Side-chain changes in a minibinder against a Bacillales adhesin

The target is an adhesin from Bacillales.

Target sequence: MTITDEAREFIEKMMKEAGVSTLRIGYAGAGCCGPSYQLSLEKPQENDAVSLVNEVEVAVDPQVADQVSGLTLGYIQDEQGAGLTMSGGSSCC

Starting binder sequence: SNEKFEVFIFVFSPKRIQVNFLVKDGKGEEYRMIIPFFELKSKKEMIKLFKKRARRFIKKLKKKGFSEKFLKKVFNEGLRKFLNVIN

Structure prediction before any mutation:
């Protein structure tokens, strides 16, 4: 998993607002192409794989680790708005 | 089968959520929409806003040549994921 500098800056702002210092990527049920995942600011769970990615603590549910390994978390700002983006994953459907 | 989509939900707090739609055509062109929810809104109002923004995005994608069958999948999966997060 990769996190850009711009994404790190935005995540750090959200962490300050939420009072949490971990980005968790959790299992969100079966999707059309395998396990679905969800990103949230919350503490790691006991079985999560925890690592530092561009100075961000990331906790990944083992059930989605393969889907997450190649992802890039970025930040975009355009006419439609600003926010986090995710790219580089295996998409289907 | 060349058309692909993904819906991401970022949960920053119980009242601050971001929903992303990412759609790719067969040439690799990407279309995205980001829906922020930043305030204390009722579940009914959040669902209404989600549907309004998602339908507007679907309408734009239809003009880009995506099939109605594909676009129904995009809308239905996005709604399913959103409801799962807010309930």
């Amino acid at each position: 998993m990769t996190i850009t500098d711009e994404a790190r800056e935005f995540i750090e702002k959200m962490m300050k607002e939420a009072g949490v210092s971990t980005l968790r990527i959790g299992y969100a049920g079966a999707g059309c192409c395998g396990p679905s995942y969800q990103l949230s600011l919350e503490k790691p769970q006991e079985n999560d794989a925890v690592s530092l990615v561009n100075e961000v603590e990331v906790a990944v549910d083992p059930q989605v680790a393969d889907q997450v390994s190649g992802l890039t978390l970025g930040y975009i700002q355009d006419e439609q708005g600003a926010g986090l983006t995710m790219s580089g994953g295996s998409s289907c459907c | 089968s060349n058309e692909k989509f993904e819906v991401f939900i970022f949960v920053f707090s119980p009242k601050r959520i971001q929903v992303n739609f990412l759609v790719k055509d067969g040439k690799g062109e990407e279309y995205r929409m980001i829906i922020p929810f930043f305030e204390l809104k009722s579940k009914k109002e959040m669902i209404k806003l989600f549907k309004k923004r998602a339908r507007r995005f679907i309408k734009k994608l239809k003009k880009k040549g995506f099939s109605e069958k594909f676009l129904k999948k995009v809308f239905n999966e996005g709604l399913r994921k959103f409801l799962n997060v807010i309930n």

Every structure and every effect on binding described here is a computational prediction, and none has been measured.

The first mutant, F10W in the binder's first strand, is predicted to bind more weakly than the starting design. The phenylalanine lies against a hydrophobic patch made of target L39, L73 and L84. Tryptophan keeps those neighbors and also reaches target M86, while elsewhere binder R32 comes away from target I76. The bulkier ring may fit less comfortably despite its longer reach, though the contacts do not settle this. The starting design remains the baseline.

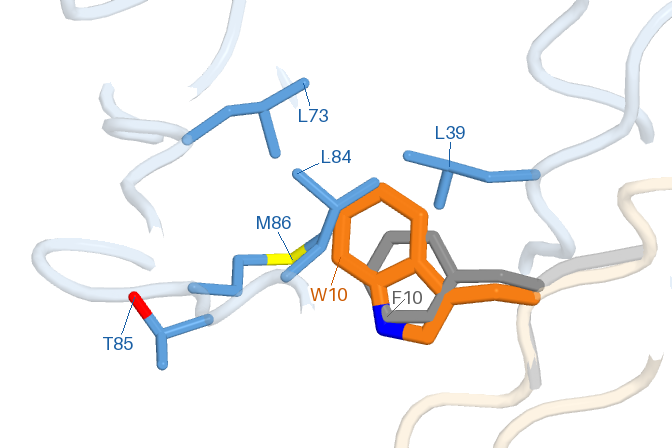
Binder F10W beside target L39, L73, L84, T85 and M86, with the old side chain in gray, the new one in orange and target residues in blue. Here and below, any dashes link polar atoms that lie close in one sampled model; a bond that most other predictions lack is treated as absent in the text.

K81T, in the binder's second helix, ranks lower and is dropped. Lysine only grazes target S36, whereas threonine settles against it, and binder V7 and I9 gain main-chain hydrogen bonds with target Y37. However, binder F12 loses target L41, and binder R32 loses target I76. Those hydrophobic contacts may be worth more than the added strand pairing.

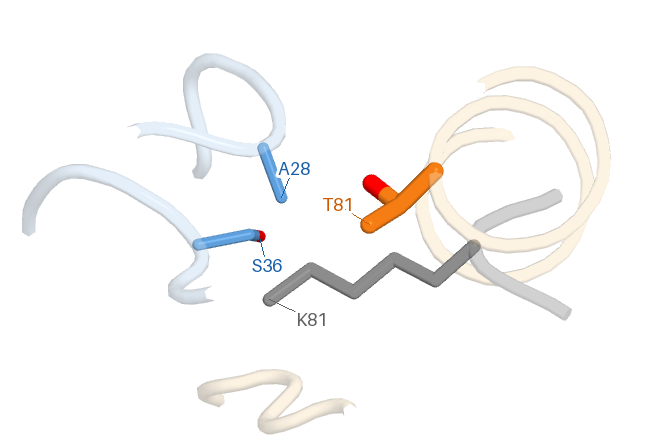
Binder K81T with target A28 and S36.

With V11H, in the first strand, computed binding goes down. The valine's backbone hydrogen-bonds to the backbone of target L39 and L41, and its side chain rests on target Q38 and S40. Histidine preserves the pairing and the S40 contact but gives up Q38. That loss may contribute, as may histidine's weaker preference for a strand conformation. Valine stays.

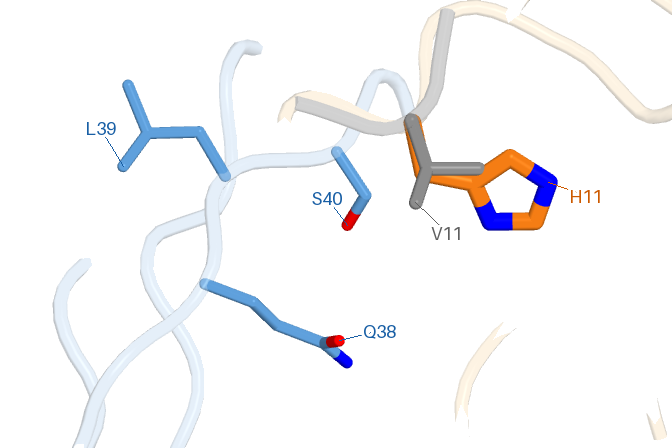
Binder V11H alongside target Q38, L39 and S40.

Q18N shortens a side chain in the binder's second strand and is disfavored by the calculation. Glutamine lies over target G83 and hydrogen-bonds to the backbone of target L84. Asparagine offers the same amide with one methylene less, and it merely brushes target A82 and G83. It is probably too short to deliver the amide to its partner, and the baseline keeps glutamine.

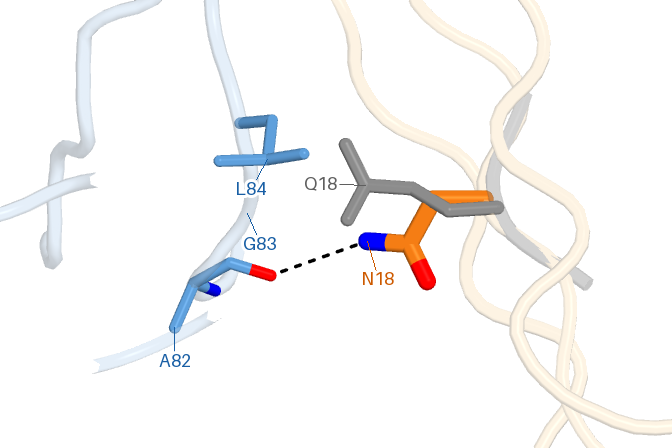
Binder Q18N near target A82, G83 and L84.

The next mutant carries F37L in the third strand and is predicted to bind more tightly. Neither phenylalanine nor leucine makes a lasting contact with the target, and the only difference at the interface is that binder R32 leaves target I76, so the contacts do not explain the gain. A smaller hydrophobic residue might let the binder's own fold settle differently, but that is conjecture. F37L is carried forward into the new baseline.

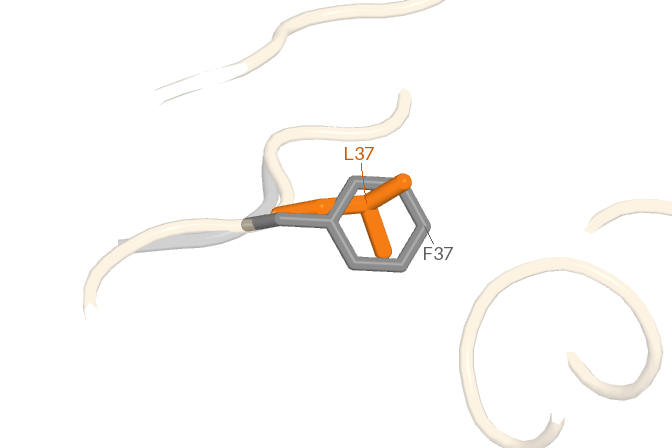
Binder F37L, with no target residue close enough to be drawn.

On this background, F12I in the first strand is expected to be a weaker binder. The phenylalanine ring sits among target F10 and M14, from a helix, and target L41 and L84, from strands. Isoleucine retains only M14. Binder F10 also loses target L73, and a new hydrogen bond from binder R80 to the backbone of target A30 does not make up the difference. Being hydrophobic seems insufficient here, since spanning this pocket appears to take the size of the ring. The change is rejected.

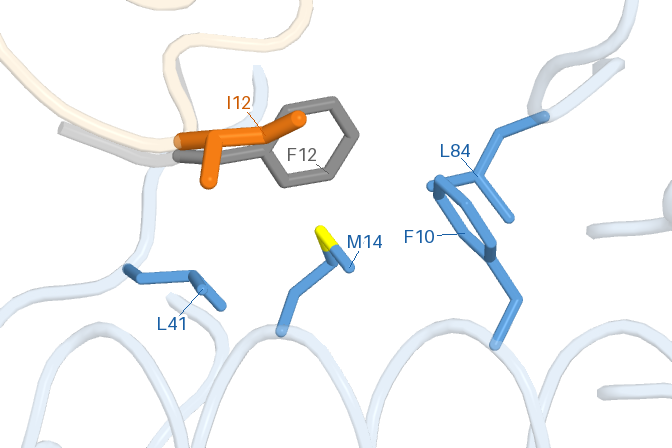
Binder F12I among target F10, M14, L41 and L84.

I9F, also in the first strand, leaves computed binding about where it was. Isoleucine contributes a main-chain hydrogen bond with target L39, and phenylalanine makes the same bond. Because the interaction belongs to the backbone, a different side chain can presumably serve as long as the strand stays in place. The baseline retains isoleucine.

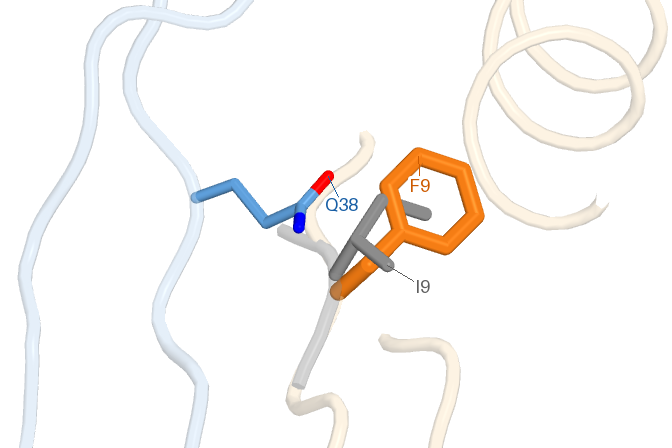
Binder I9F next to target Q38.

At the same position, I9W ranks far lower and is discarded. The main-chain hydrogen bond with target L39 disappears, leaving only a glancing contact with that residue. Since phenylalanine is accepted, aromatic character alone is unlikely to be the trouble. More plausibly, the larger indole cannot be accommodated without prying the paired strands apart.

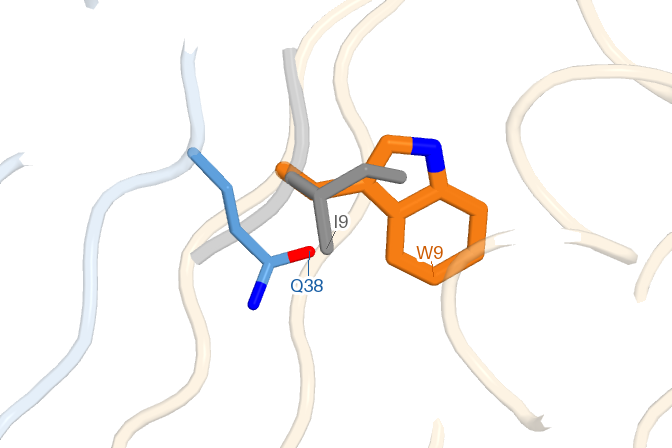
Binder I9W next to target Q38.

F5H, early in the first strand, ranks about level with the baseline. Phenylalanine leans on C93, the last residue of the target sequence. Histidine keeps that contact and adds a hydrogen bond to the C93 backbone. A polar group must give up water to form such a bond, which may be why there is no net benefit. The change is not adopted.

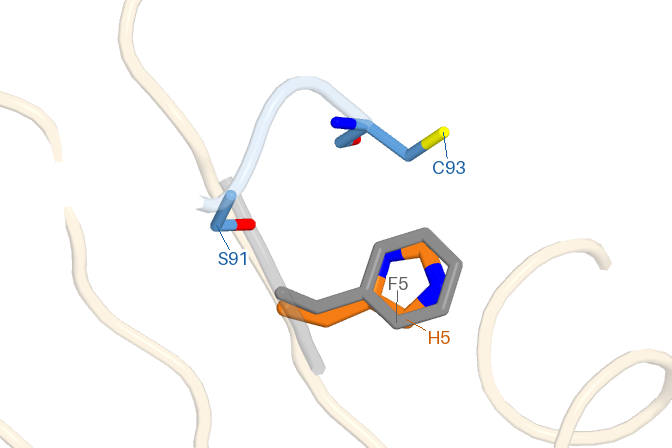
Binder F5H with target S91 and C93.

The calculation is essentially indifferent to V11K. In the current baseline, valine pairs with the backbone of target L39 and L41 and touches target S40, without the earlier Q38 contact, and lysine does just the same. Its flexible aliphatic stem may stand in for valine more easily than a histidine ring does, although histidine was tried on a baseline that still had Q38 to lose. Valine is retained.

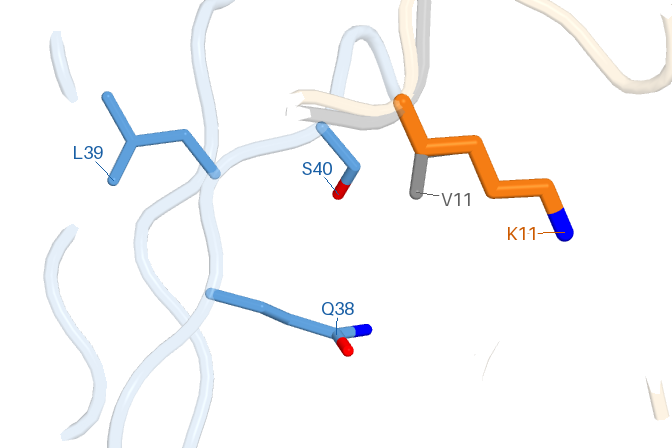
Binder V11K alongside target Q38, L39 and S40.

The R16I mutant, altered in the second strand, is predicted to bind more weakly. Arginine forms a salt bridge with E17 on the target's helix. Isoleucine has neither the charge nor the length for this and only skims target M14. The likely cost is a lost ion pair with very little hydrophobic contact in return, and arginine stays.

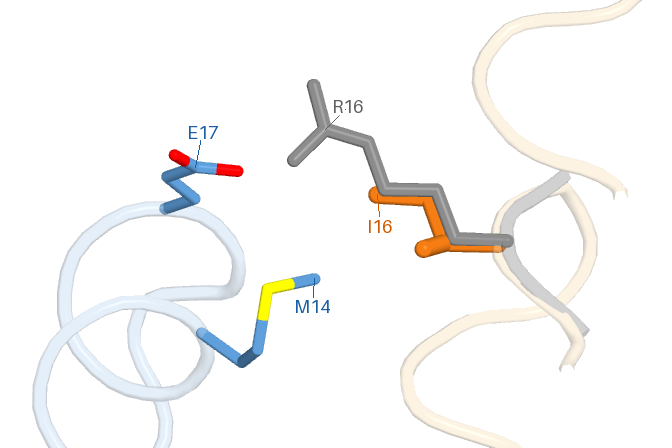
Binder R16I near target M14 and E17.

Q18N, now made on the baseline containing F37L, sends computed binding sharply down. Glutamine again covers target G83 and bonds to the backbone of target L84, while asparagine this time has no persistent contact with the target at all. Binder I34 picks up a contact with target G83 without rescuing the mutant. A loss on both backgrounds strengthens the inference that the amide needs glutamine's full reach, and the change is again set aside.

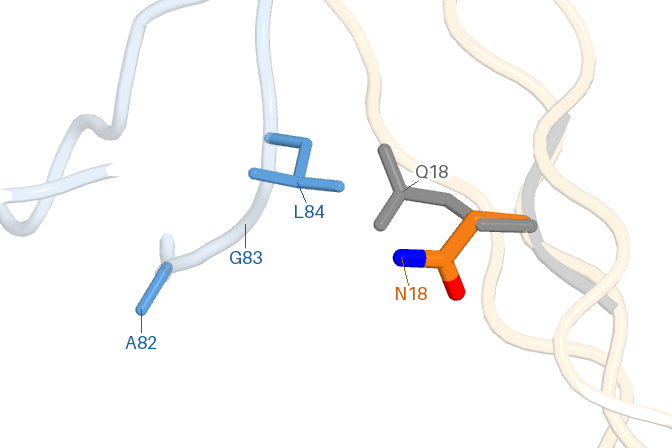
Binder Q18N in the F37L background, with target A82, G83 and L84.

F8H, in the middle of the first strand, is favored by the calculation. Phenylalanine contacts target Y37 and M86, and histidine keeps only M86. Other differences appear around it: binder F10 trades target L73 for M86, binder K24 forms a hydrogen bond to target S91, and binder E77 comes to rest on target C32. The smaller, more polar ring may allow the binder to sit closer to the target's loops, which would make the benefit indirect. F8H joins F37L in the baseline.

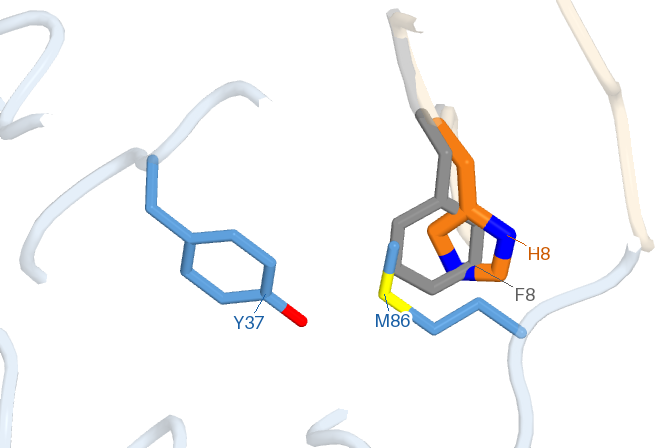
Binder F8H with target Y37 and M86.

R56K, in the binder's first helix, makes no appreciable difference to predicted binding. Neither residue engages the target in a sustained way, and the positive charge is conserved, so there is probably little for the interface to register. The baseline is unchanged.

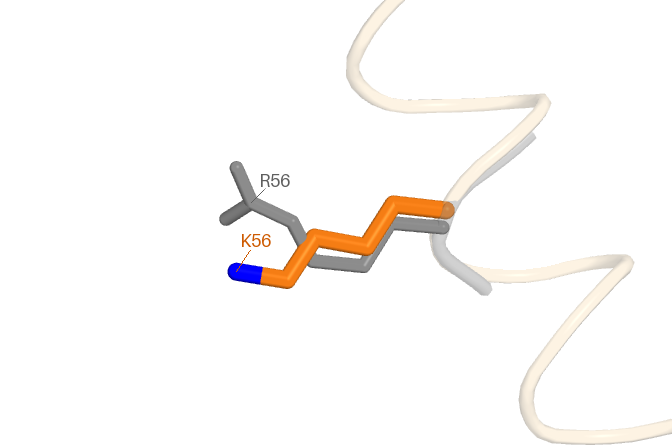
Binder R56K, with no target residue near enough to show.

E77P, in the second helix, is expected to be a much weaker binder. Glutamate lies against target C32, and proline loses that contact. In the first strand, binder F5 also loses both its main-chain hydrogen bond and its packing with target C92, and binder E6 leaves target S90, while binder V11 regains target Q38. Proline lacks the amide hydrogen that a helix needs, so it may distort this one and loosen the neighboring hold on the target's C-terminal tail. Glutamate is kept.

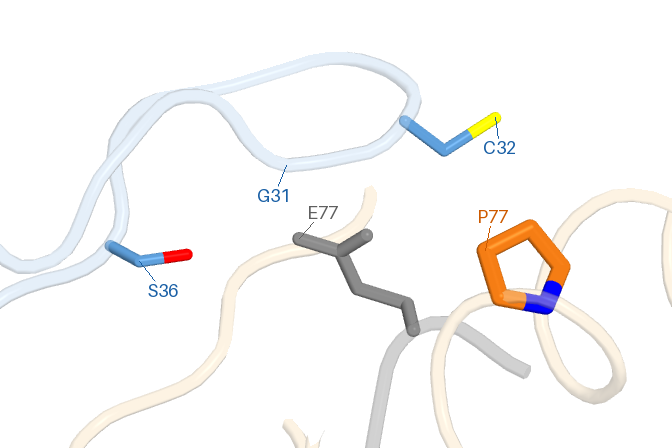
Binder E77P near target G31, C32 and S36.

With E6N in the first strand, the design ranks about the same, although the binder shifts on the target. Glutamate touches target S90 and S91 and hydrogen-bonds to S91. Asparagine instead bonds to the backbone of target P35 and S91, and both touches and bonds to target S36. Binder H8 gains contact with target S36 and a bond to the backbone of target Y37, binder K4 moves from target S91 to C32, and binder F5 releases target C92. Gains along the target's C32 to Y37 stretch appear to balance losses at its tail. The change is not carried forward.

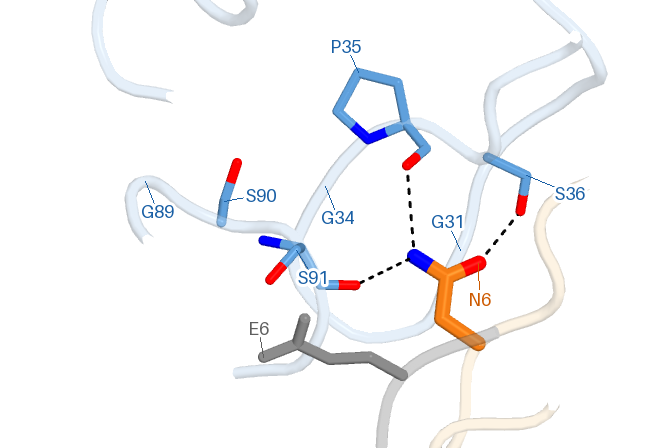
Binder E6N with target G31, G34, P35, S36, G89, S90 and S91.

R80K, in the second helix, is predicted to bind about as well as the baseline. Arginine makes only fleeting contact with target A30, G31 and S36, and lysine makes none that lasts. Binder F10 loses target M86 and binder E77 loses target C32 at no evident cost, which suggests that the E77P penalty owes more to proline than to the missing C32 contact. Arginine remains.

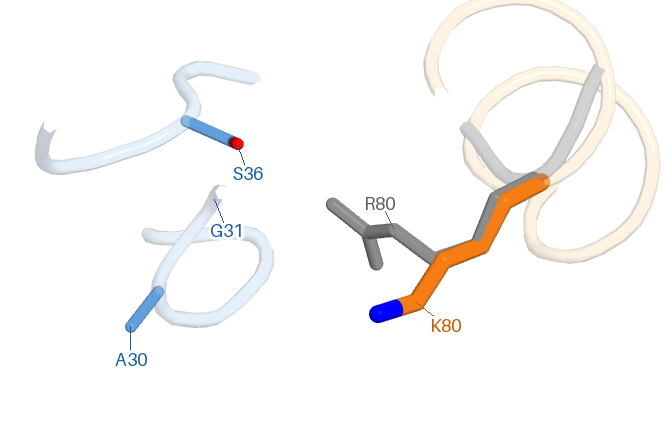
Binder R80K with target A30, G31 and S36.

The best design overall is the starting binder with F8H and F37L. It ranks far higher than the start, and its interface is predicted with confidence.

Final binder sequence: SNEKFEVHIFVFSPKRIQVNFLVKDGKGEEYRMIIPLFELKSKKEMIKLFKKRARRFIKKLKKKGFSEKFLKKVFNEGLRKFLNVIN

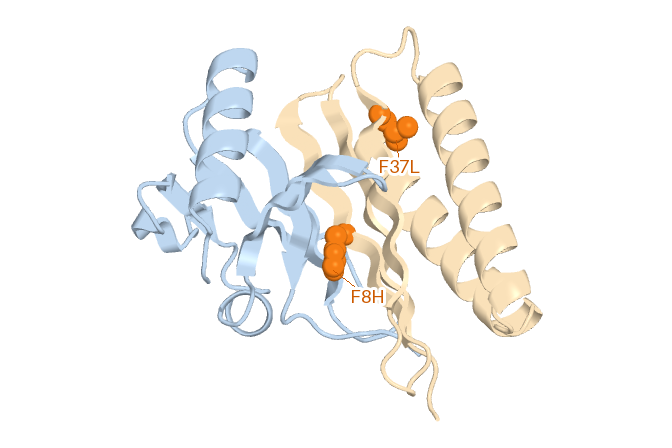
The whole final complex, with the target in pale blue, the binder in pale orange and the side chains changed by F8H and F37L as orange spheres.

For this target, the predictions favor a binder whose first strand pairs, through the backbone at positions 9 and 11, with target L39 and L41. Position 9 accepts isoleucine or phenylalanine, and position 11 valine or lysine. On the strand's other face, phenylalanine is preferred at position 10, against target L39, L84 and M86, and at position 12, in the pocket of target F10, M14, L41 and L84. Histidine does better than phenylalanine at position 8, as does leucine at position 37, away from the interface and for no clear reason.

Around that core, the predictions favor a long, positive side chain at binder position 16 to meet target E17, and glutamine at position 18 to reach the backbone of target L84, which binder N20 also bonds. Binder positions 5 and 6, at the target's tail, are more forgiving, and positions 56 and 80 take either arginine or lysine. The changes to avoid in the binder are tryptophan at 9 or 10, histidine at 11, isoleucine at 12 or 16, the shorter amide at 18 and, in the second helix, proline at 77 or threonine at 81.